Biochemist: The target is an AMP-binding protein from Pectobacterium betavasculorum, possibly just one domain of it, and the design is a 75-residue minibinder.

Target: THCIHEQFEAQAQARPDATAVVCQAQSLRYGELNARANQLAHWLIELGIRPDSRVAIALERSCELPVAILATLKASGGYVPLDPSYPQERLQYMLEDSEPAVLITTRALLPQLGELPQGLGLIVLDAESRPWEQCPSANISPARLGLTANHLAYIIYTSGSTGRPKGVMV

Starting design: QSNYYIFIEMVLKNFDFKSEYAKSNFYILVYFIRAVDDKEKYKKLAIKKLKKIAKEQGVEDSELYKEIIKMLDSL

Co-folded model of the target and the binder:
């Protein structure tokens, strides 16, 4: 396979009990990480994520970060990383420019993002209501999504030579 | 303190400049390099491995390779 999420699925099948990520005092095993990513990916699809859709991810370093990234890739969305260390004005610009369909974040980070665009779907990973936890933990079939690799889109904002960030669609 | 290096290793192990996934896999690599505690170590590792792969694939003159190395150097 060529996609990162497909390579990860193979590892999760081969060694589900091996540690995949460690962050501070937390760790996730391959099977656990894969299952959580699958549940979140199914929820993203229910929220309407399609191959040209974008998912903004505003998370601190944690075991949740790879879960969110893998879930976005499994749902065939393009991800837009929003570094929480950026000033609020920059984060708001990135949200407006990238026009994501969904934002994945935490309760602690919501105030830092300021006013959110109208119609933005919201996934707060530590909210009291977490409906994705009722979604299947099985891998998402590429045929079920009608996807090709050409539909993957990634937006990375970089400092240009003029100092203004630029979105790069991939 | 944080350890995402397996994702860095996954991208680098099978990186293929000729693949339609090359650009998207590279941007995932950049994301994780920026997220790990030892950024300079993995930045240097990525540059070293990607130069080797590009030489093996005969793509050192390609615009994609040049863009990738330029972006890694600027991290």
């Amino acid at each position: 396979t060529h996609c990162i999420h497909e390579q990860f699925e193979a590892q999760a099948q081969a060694r589900p009990d091996a540690t995949a990520v460690v962050c501070q005092a937390q760790s996730l095993r391959y099977g656990e990480l894969n299952a959580r990513a699958n549940q979140l990916a199914h929820w993203l699809i229910e929220l309407g994520i399609r191959p040209d859709s974008r998912v903004a991810i505003a998370l601190e370093r944690s075991c949740e970060l790879p879960v969110a990234i893998l879930a976005t890739l499994k749902a065939s969305g393009g991800y837009v990383p929003l570094d929480p260390s950026y000033p609020q004005e920059r984060l708001q610009y990135m949200l407006e420019d990238s026009e994501p369909a969904v934002l994945i974040t935490t309760r602690a980070l919501l105030p830092q993002l300021g006013e959110l665009p109208q119609g933005l779907g919201l996934i707060v990973l530590d909210a009291e209501s977490r409906p994705w936890e009722q979604c299947p933990s099985a891998n998402i079939s590429p045929a079920r999504l009608g996807l090709t690799a050409n539909h993957l889109a990634y937006i990375i904002y970089t400092s240009g030579s003029t100092g203004r960030p630029k979105g790069v669609m991939v | 303190q944080s350890n995402y290096y397996i994702f860095i290793e996954m991208v680098l192990k099978n990186f293929d400049f000729k693949s339609e996934y090359a650009k998207s896999n590279f941007y995932i690599l950049v994301y994780f390099i920026r997220a790990v505690d030892d950024k300079e170590k993995y930045k240097k590792l990525a540059i070293k491995k990607l130069k080797k792969i590009a030489k093996e694939q005969g793509v050192e003159d390609s615009e994609l390779y040049k863009e990738i190395i330029k972006m890694l150097d600027s991290l």

How does the binder sit?

Structural biologist: Its opening loop lies along a target strand, and its first two helices cover a largely hydrophobic surface that includes the target's Ile4, Phe8, Pro66, Ile69 and Tyr79. The binder's Asp37 forms a salt bridge with the target's Arg61. All structures and outcomes here are computed predictions, untested by experiment.

Biochemist: I'm thinking about N25F for the binder. Worth it?

Structural biologist: Probably not; binding is predicted to fall. In the binder's second helix, Asn25 hydrogen-bonds to the backbone of the target's His2 and rests against Ile4. Phenylalanine is bulkier and cannot make that bond, which may be why the mutant has no reliable pose.

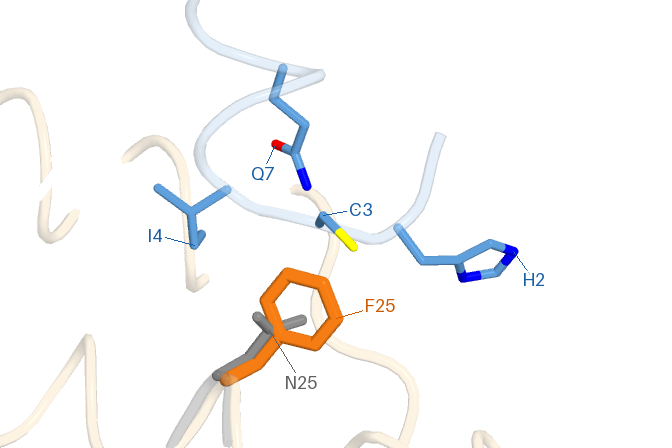
N25F overlaid on the parent's pose, with the old side chain gray, the new one orange and the target's His2, Cys3, Ile4 and Gln7 blue. Throughout, dashed lines are the polar contacts of just the one model drawn; the text goes by what most predictions agree on, which may be fewer bonds.

Biochemist: Is the N3L mutant a stronger binder?

Structural biologist: No, it's predicted to be weaker. The binder's loop residue Asn3 lies against the target's Val22, and their backbones share a hydrogen bond. Leucine could in principle keep that bond, yet its placement is uncertain, so perhaps the small polar side chain helps shape the loop.

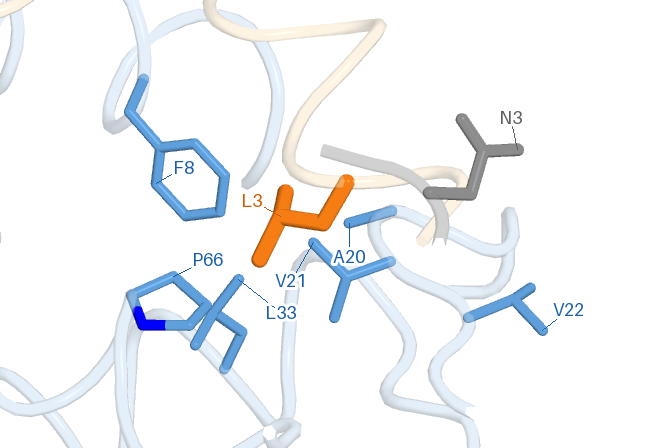
N3L overlaid on the parent's pose, near the target's Ala20, Val21 and Val22.

Biochemist: Does F7A push affinity up or down?

Structural biologist: Sharply down, by prediction. Phe7, in the binder's first helix, nestles among the target's Phe8, Val21, Leu33, Pro66 and Leu70. Alanine would leave that hydrophobic pocket mostly empty, and no dependable pose emerges.

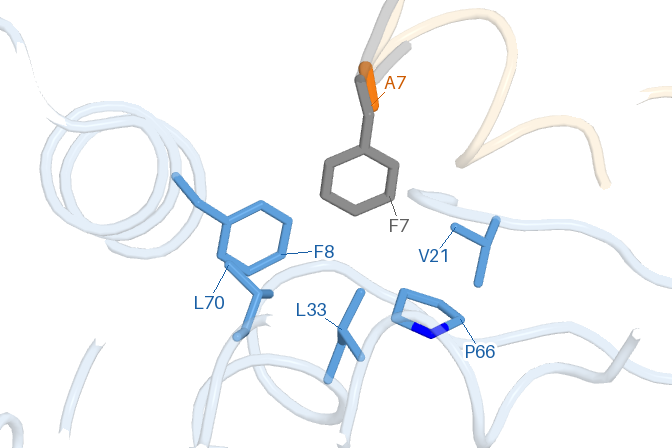
F7A overlaid on the parent's pose, among the target's Phe8, Val21, Leu33, Pro66 and Leu70.

Biochemist: Would F32I be worth making?

Structural biologist: Not for binding; little change is expected. Phe32, in the binder's second helix, leans on the target's Ile69, which isoleucine only grazes. Meanwhile the binder's Tyr21 reaches the target's Thr1, and its Asn25 bonds to the backbone of the target's Ile4, possibly compensating. The parent sequence stays.

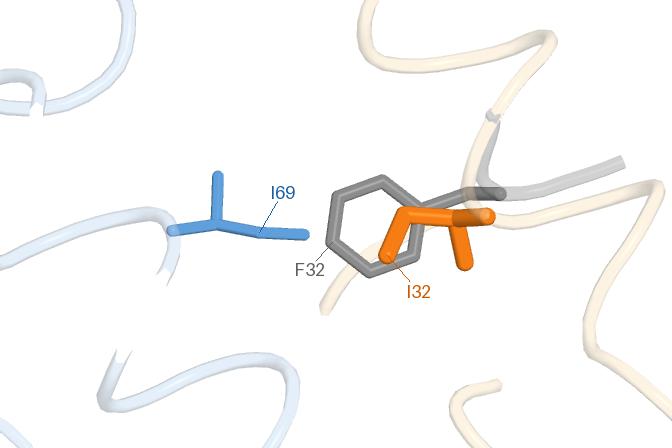
F32I beside the target's Ile69.

Biochemist: Does the N14G mutant bind more strongly?

Structural biologist: Yes, it's predicted to, and it becomes the parent sequence. Asn14, in the binder's first helix, only brushes the target's Gln7, and glycine makes no lasting contact. The binder's Met10 gains the target's Ile4 as its Asn25 loses that packing, and its Tyr21 picks up the target's Thr1. The contacts don't settle the cause, though the polar amide may have fitted poorly there.

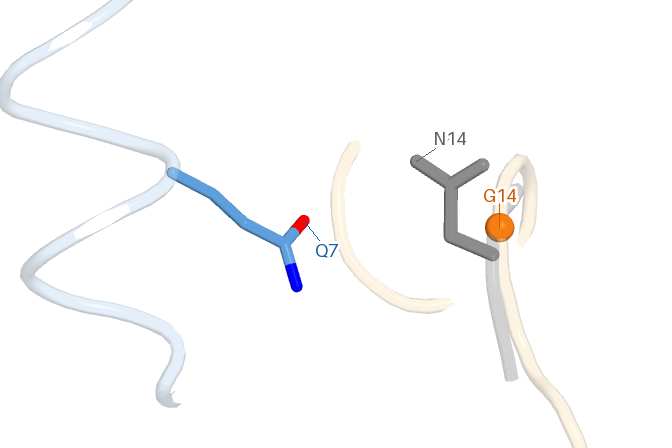
N14G beside the target's Gln7.

Biochemist: Which way does Y4L move affinity?

Structural biologist: Far down, in the prediction. From the binder's opening loop, Tyr4 contacts the target's Val21, Arg61, Ser62, Leu65 and Pro66, and hydrogen-bonds to the Ser62 backbone. Leucine has neither the ring nor the hydroxyl, a likely reason the mutant cannot be placed with confidence.

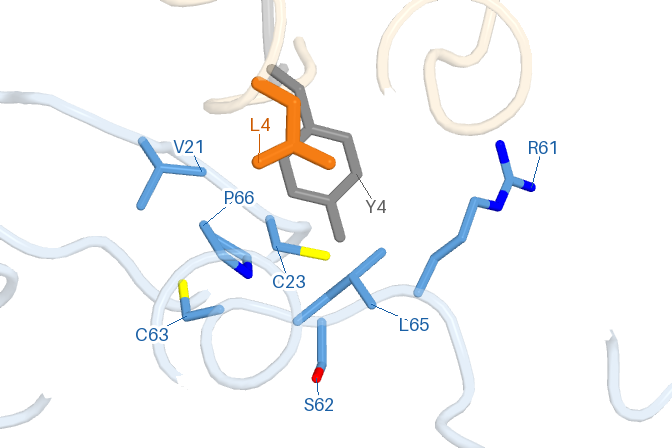
Y4L overlaid on the parent's pose, near the target's Arg61, Ser62, Leu65 and Pro66.

Biochemist: Is there a case for F7L?

Structural biologist: Probably not; a large loss of binding is predicted. In this parent sequence, the binder's Phe7 sits against the target's Phe8, Pro66 and Leu70. Leucine yields no trustworthy pose, which suggests that the pocket needs the ring's size and flat shape as well as its hydrophobicity.

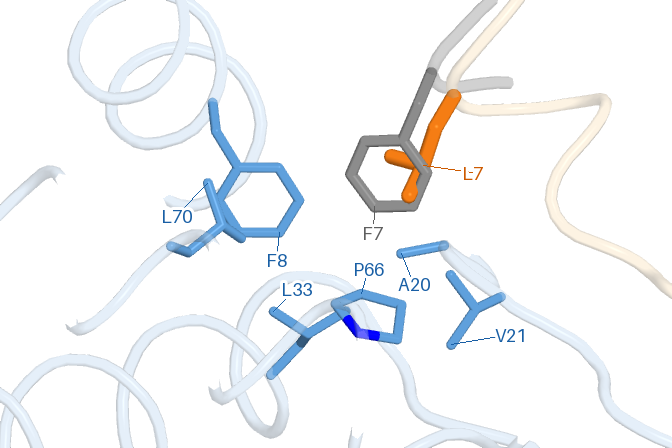
F7L among the target's Phe8, Pro66 and Leu70.

Biochemist: Is the Y4D mutant a tighter binder?

Structural biologist: No, it's expected to be weaker. The binder adopts a different pose, where Asp4 makes a backbone hydrogen bond with the target's Tyr30 in place of tyrosine's contacts around Ser62. A short, charged side chain presumably suits the target's Leu65 and Pro66 poorly.

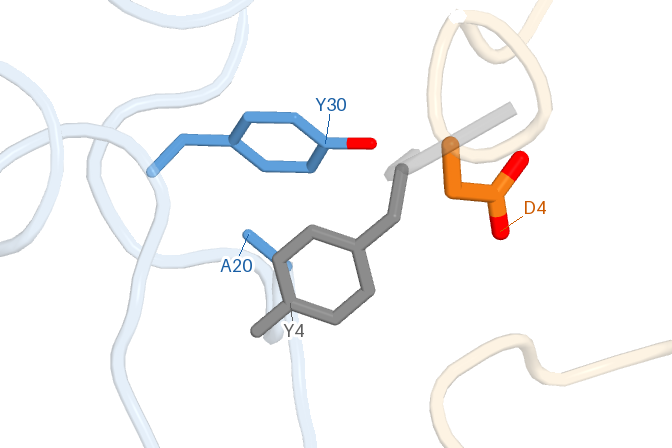
Y4D near the target's Ala20 and Tyr30, with the parent overlaid on the mutant's pose.

Biochemist: I'd welcome your opinion on whether F26V raises or lowers affinity.

Structural biologist: It lowers predicted affinity greatly, leaving no reliable pose. Phe26, in the binder's second helix, has no persistent contact with the target, so the interface doesn't explain this. The ring may support the binder's own fold, and valine is both smaller and less suited to a helix.

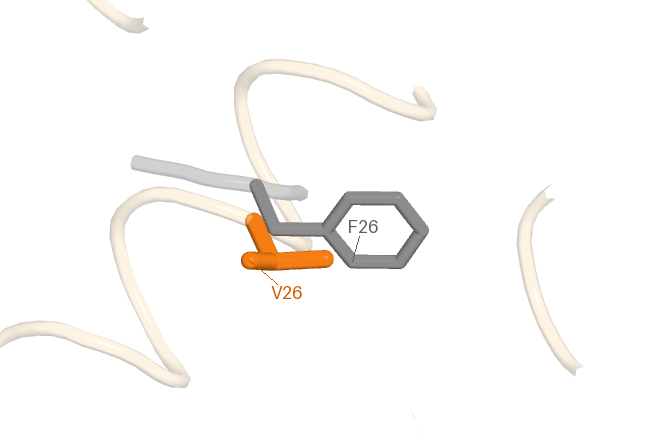
F26V, with no target residue close enough to be drawn.

Biochemist: What about Y31T? Worth it?

Structural biologist: Probably, yes. A large gain in binding is predicted, and the swap joins Gly14 in the parent sequence. Tyr31, in the binder's second helix, spreads across the target's Leu65, Ile69, Tyr79 and Pro81. Threonine touches just Tyr79, but hydrogen-bonds to it. The binder's Asn25 regains the target's Ile4, while its Met10 and Tyr21 let go of Ile4 and Thr1 respectively. Perhaps the smaller side chain lets the helix seat better, with the new bond securing it.

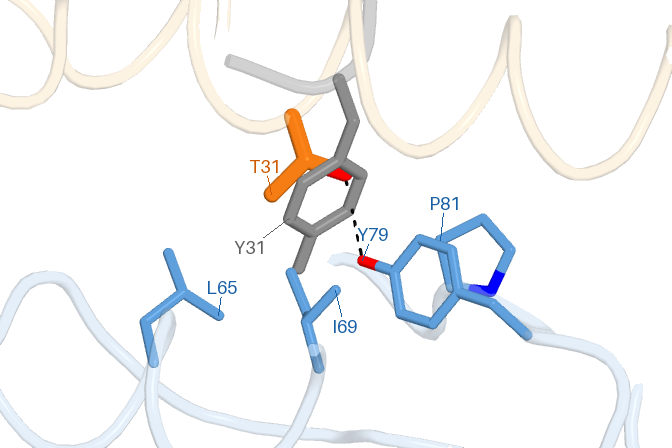
Y31T with the target's Leu65, Ile69, Tyr79 and Pro81.

Biochemist: Does F7Y make a stronger binder?

Structural biologist: No, a weaker one is predicted. The binder's Tyr7 keeps the target's Phe8 and Pro66, trades Leu70 for Val21, and hydrogen-bonds to the Ala20 backbone. The binder's opening loop gains bonds to the target's Val22 and Gln24, but its Ile6 loses Ala20 and Tyr30. Accommodating a hydroxyl in this hydrophobic pocket seems to cost more than the bonds return.

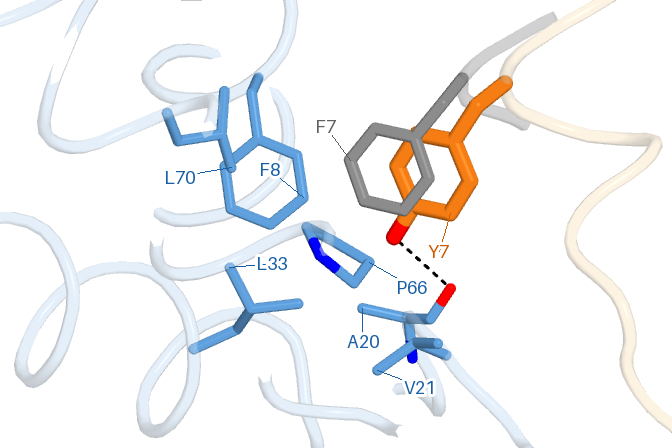
F7Y among the target's Phe8, Ala20, Val21, Pro66 and Leu70.

Biochemist: Does I6V send affinity up or down?

Structural biologist: Neither direction, the predictions suggest. Ile6, in the binder's first helix, rests on the target's Ala20 and Tyr30. The shorter valine keeps only Ala20, while the binder's Gln1 gains a backbone bond with the target's Gln24. The extra carbon appears dispensable, and the parent sequence is unchanged.

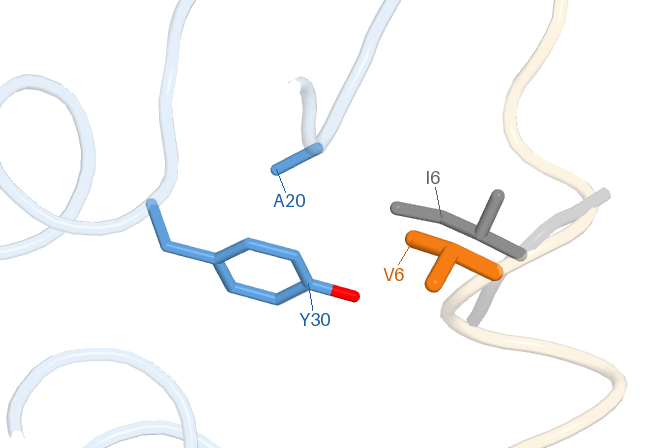
I6V near the target's Ala20 and Tyr30, with the parent overlaid on the mutant's pose.

Biochemist: Is G14I worth trying?

Structural biologist: Probably, yes. Binding is predicted to rise greatly, so this mutant is now the parent sequence. The binder's Gly14 hardly reaches the target's Thr1, whereas isoleucine fits against His2, Ile4 and Gln7. It likely buries surface that neither asparagine nor glycine covers well, and it may steady the helix compared with glycine.

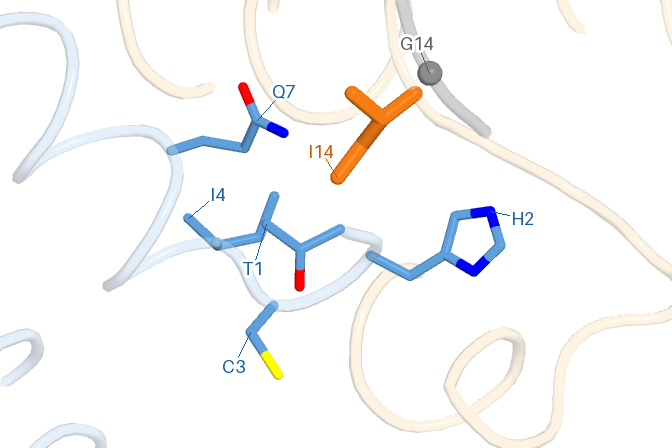
G14I near the target's His2, Ile4 and Gln7, with the parent overlaid on the mutant's pose.

Biochemist: On this parent sequence, is Y4L a stronger binder?

Structural biologist: No, it's again predicted to be much weaker. The binder's Leu4 touches the target's Arg61 and Pro66, but loses tyrosine's packing with Cys23, Ser62 and Leu65 and its bond to Ser62. The binder's Asn3 gains backbone partners in the target's Ala20 and Val22, while its Asn25 slips off Ile4. Those new bonds apparently cannot replace the tyrosine.

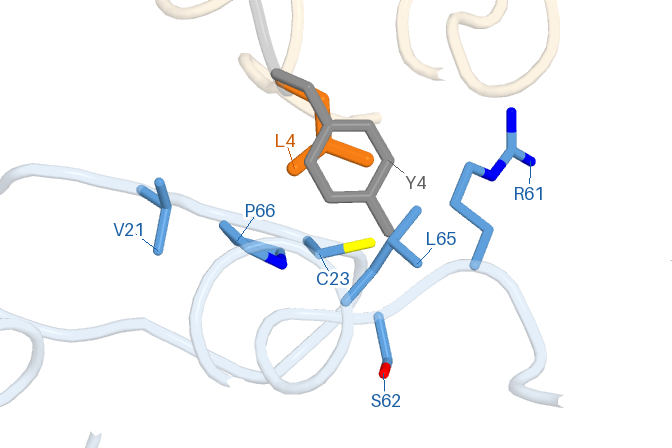
Y4L among the target's Cys23, Arg61, Ser62, Leu65 and Pro66.

Biochemist: Where does A35E take affinity, up or down?

Structural biologist: Neither way, as modelled, so alanine stays. The backbone of Ala35, in the binder's second helix, hydrogen-bonds to the target's Arg61. Glutamate keeps that bond, adds a salt bridge to Arg61 and touches the target's Leu65. The cost of stripping water from the charges may cancel the benefit.

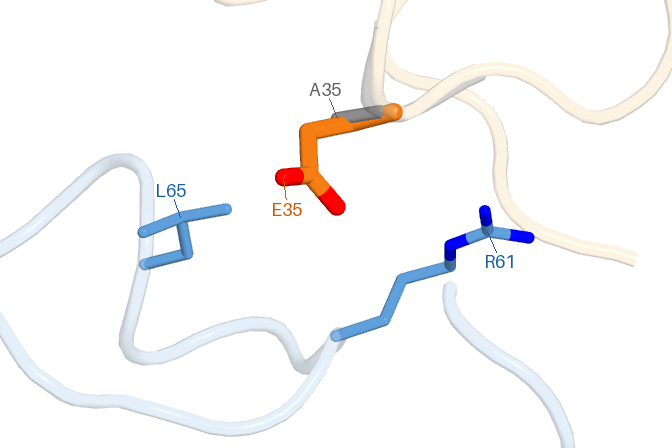
A35E beside the target's Arg61 and Leu65.

Biochemist: And Y21M, is that worth it?

Structural biologist: Probably not; binding is predicted to fall steeply. Tyr21, in the binder's second helix, lies against the target's His2 and Cys3, while methionine merely skims Ala149. The binder's Met10 gains the target's Gln11, but its Ile14 and Asn25 both lose their packing with the target's Ile4. The rigid ring may hold this whole corner together.

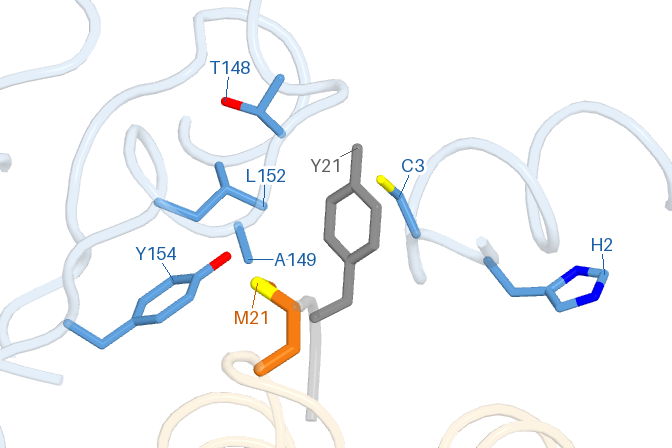
Y21M near the target's His2, Cys3 and Ala149.

Biochemist: Which design comes out best overall?

Structural biologist: The one carrying Y31T and N14I, the latter reached by way of glycine. Its predicted binding is far better than the starting design's, and its interface is modelled with confidence.

Final design: QSNYYIFIEMVLKIFDFKSEYAKSNFYILVTFIRAVDDKEKYKKLAIKKLKKIAKEQGVEDSELYKEIIKMLDSL

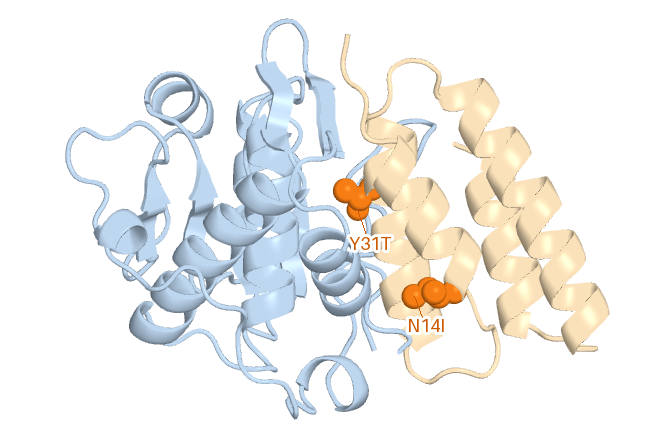
The final complex, with the target pale blue, the binder pale orange and the side chains changed by N14I and Y31T as orange spheres.

Biochemist: So what does this target want from a binder?

Structural biologist: The predictions favor aromatic anchors at binder positions 4, 7 and 21: tyrosine against the target's Ser62, Leu65 and Pro66, phenylalanine in the pocket by Phe8 and Leu70, and tyrosine against His2 and Cys3. They favor isoleucine at 14, covering the target's Ile4, and a small, hydrogen-bonding threonine at 31, facing its Tyr79. The binder's Asn3 and Asn25 are best kept, as is Phe26 despite lying off the interface.

Positions 6, 32 and 35 tolerate the swaps tried, without predicted gain. The changes to avoid are shrinking the aromatic anchors, adding a hydroxyl at 7 or a negative charge at 4, and putting large hydrophobic side chains at 3 or 25.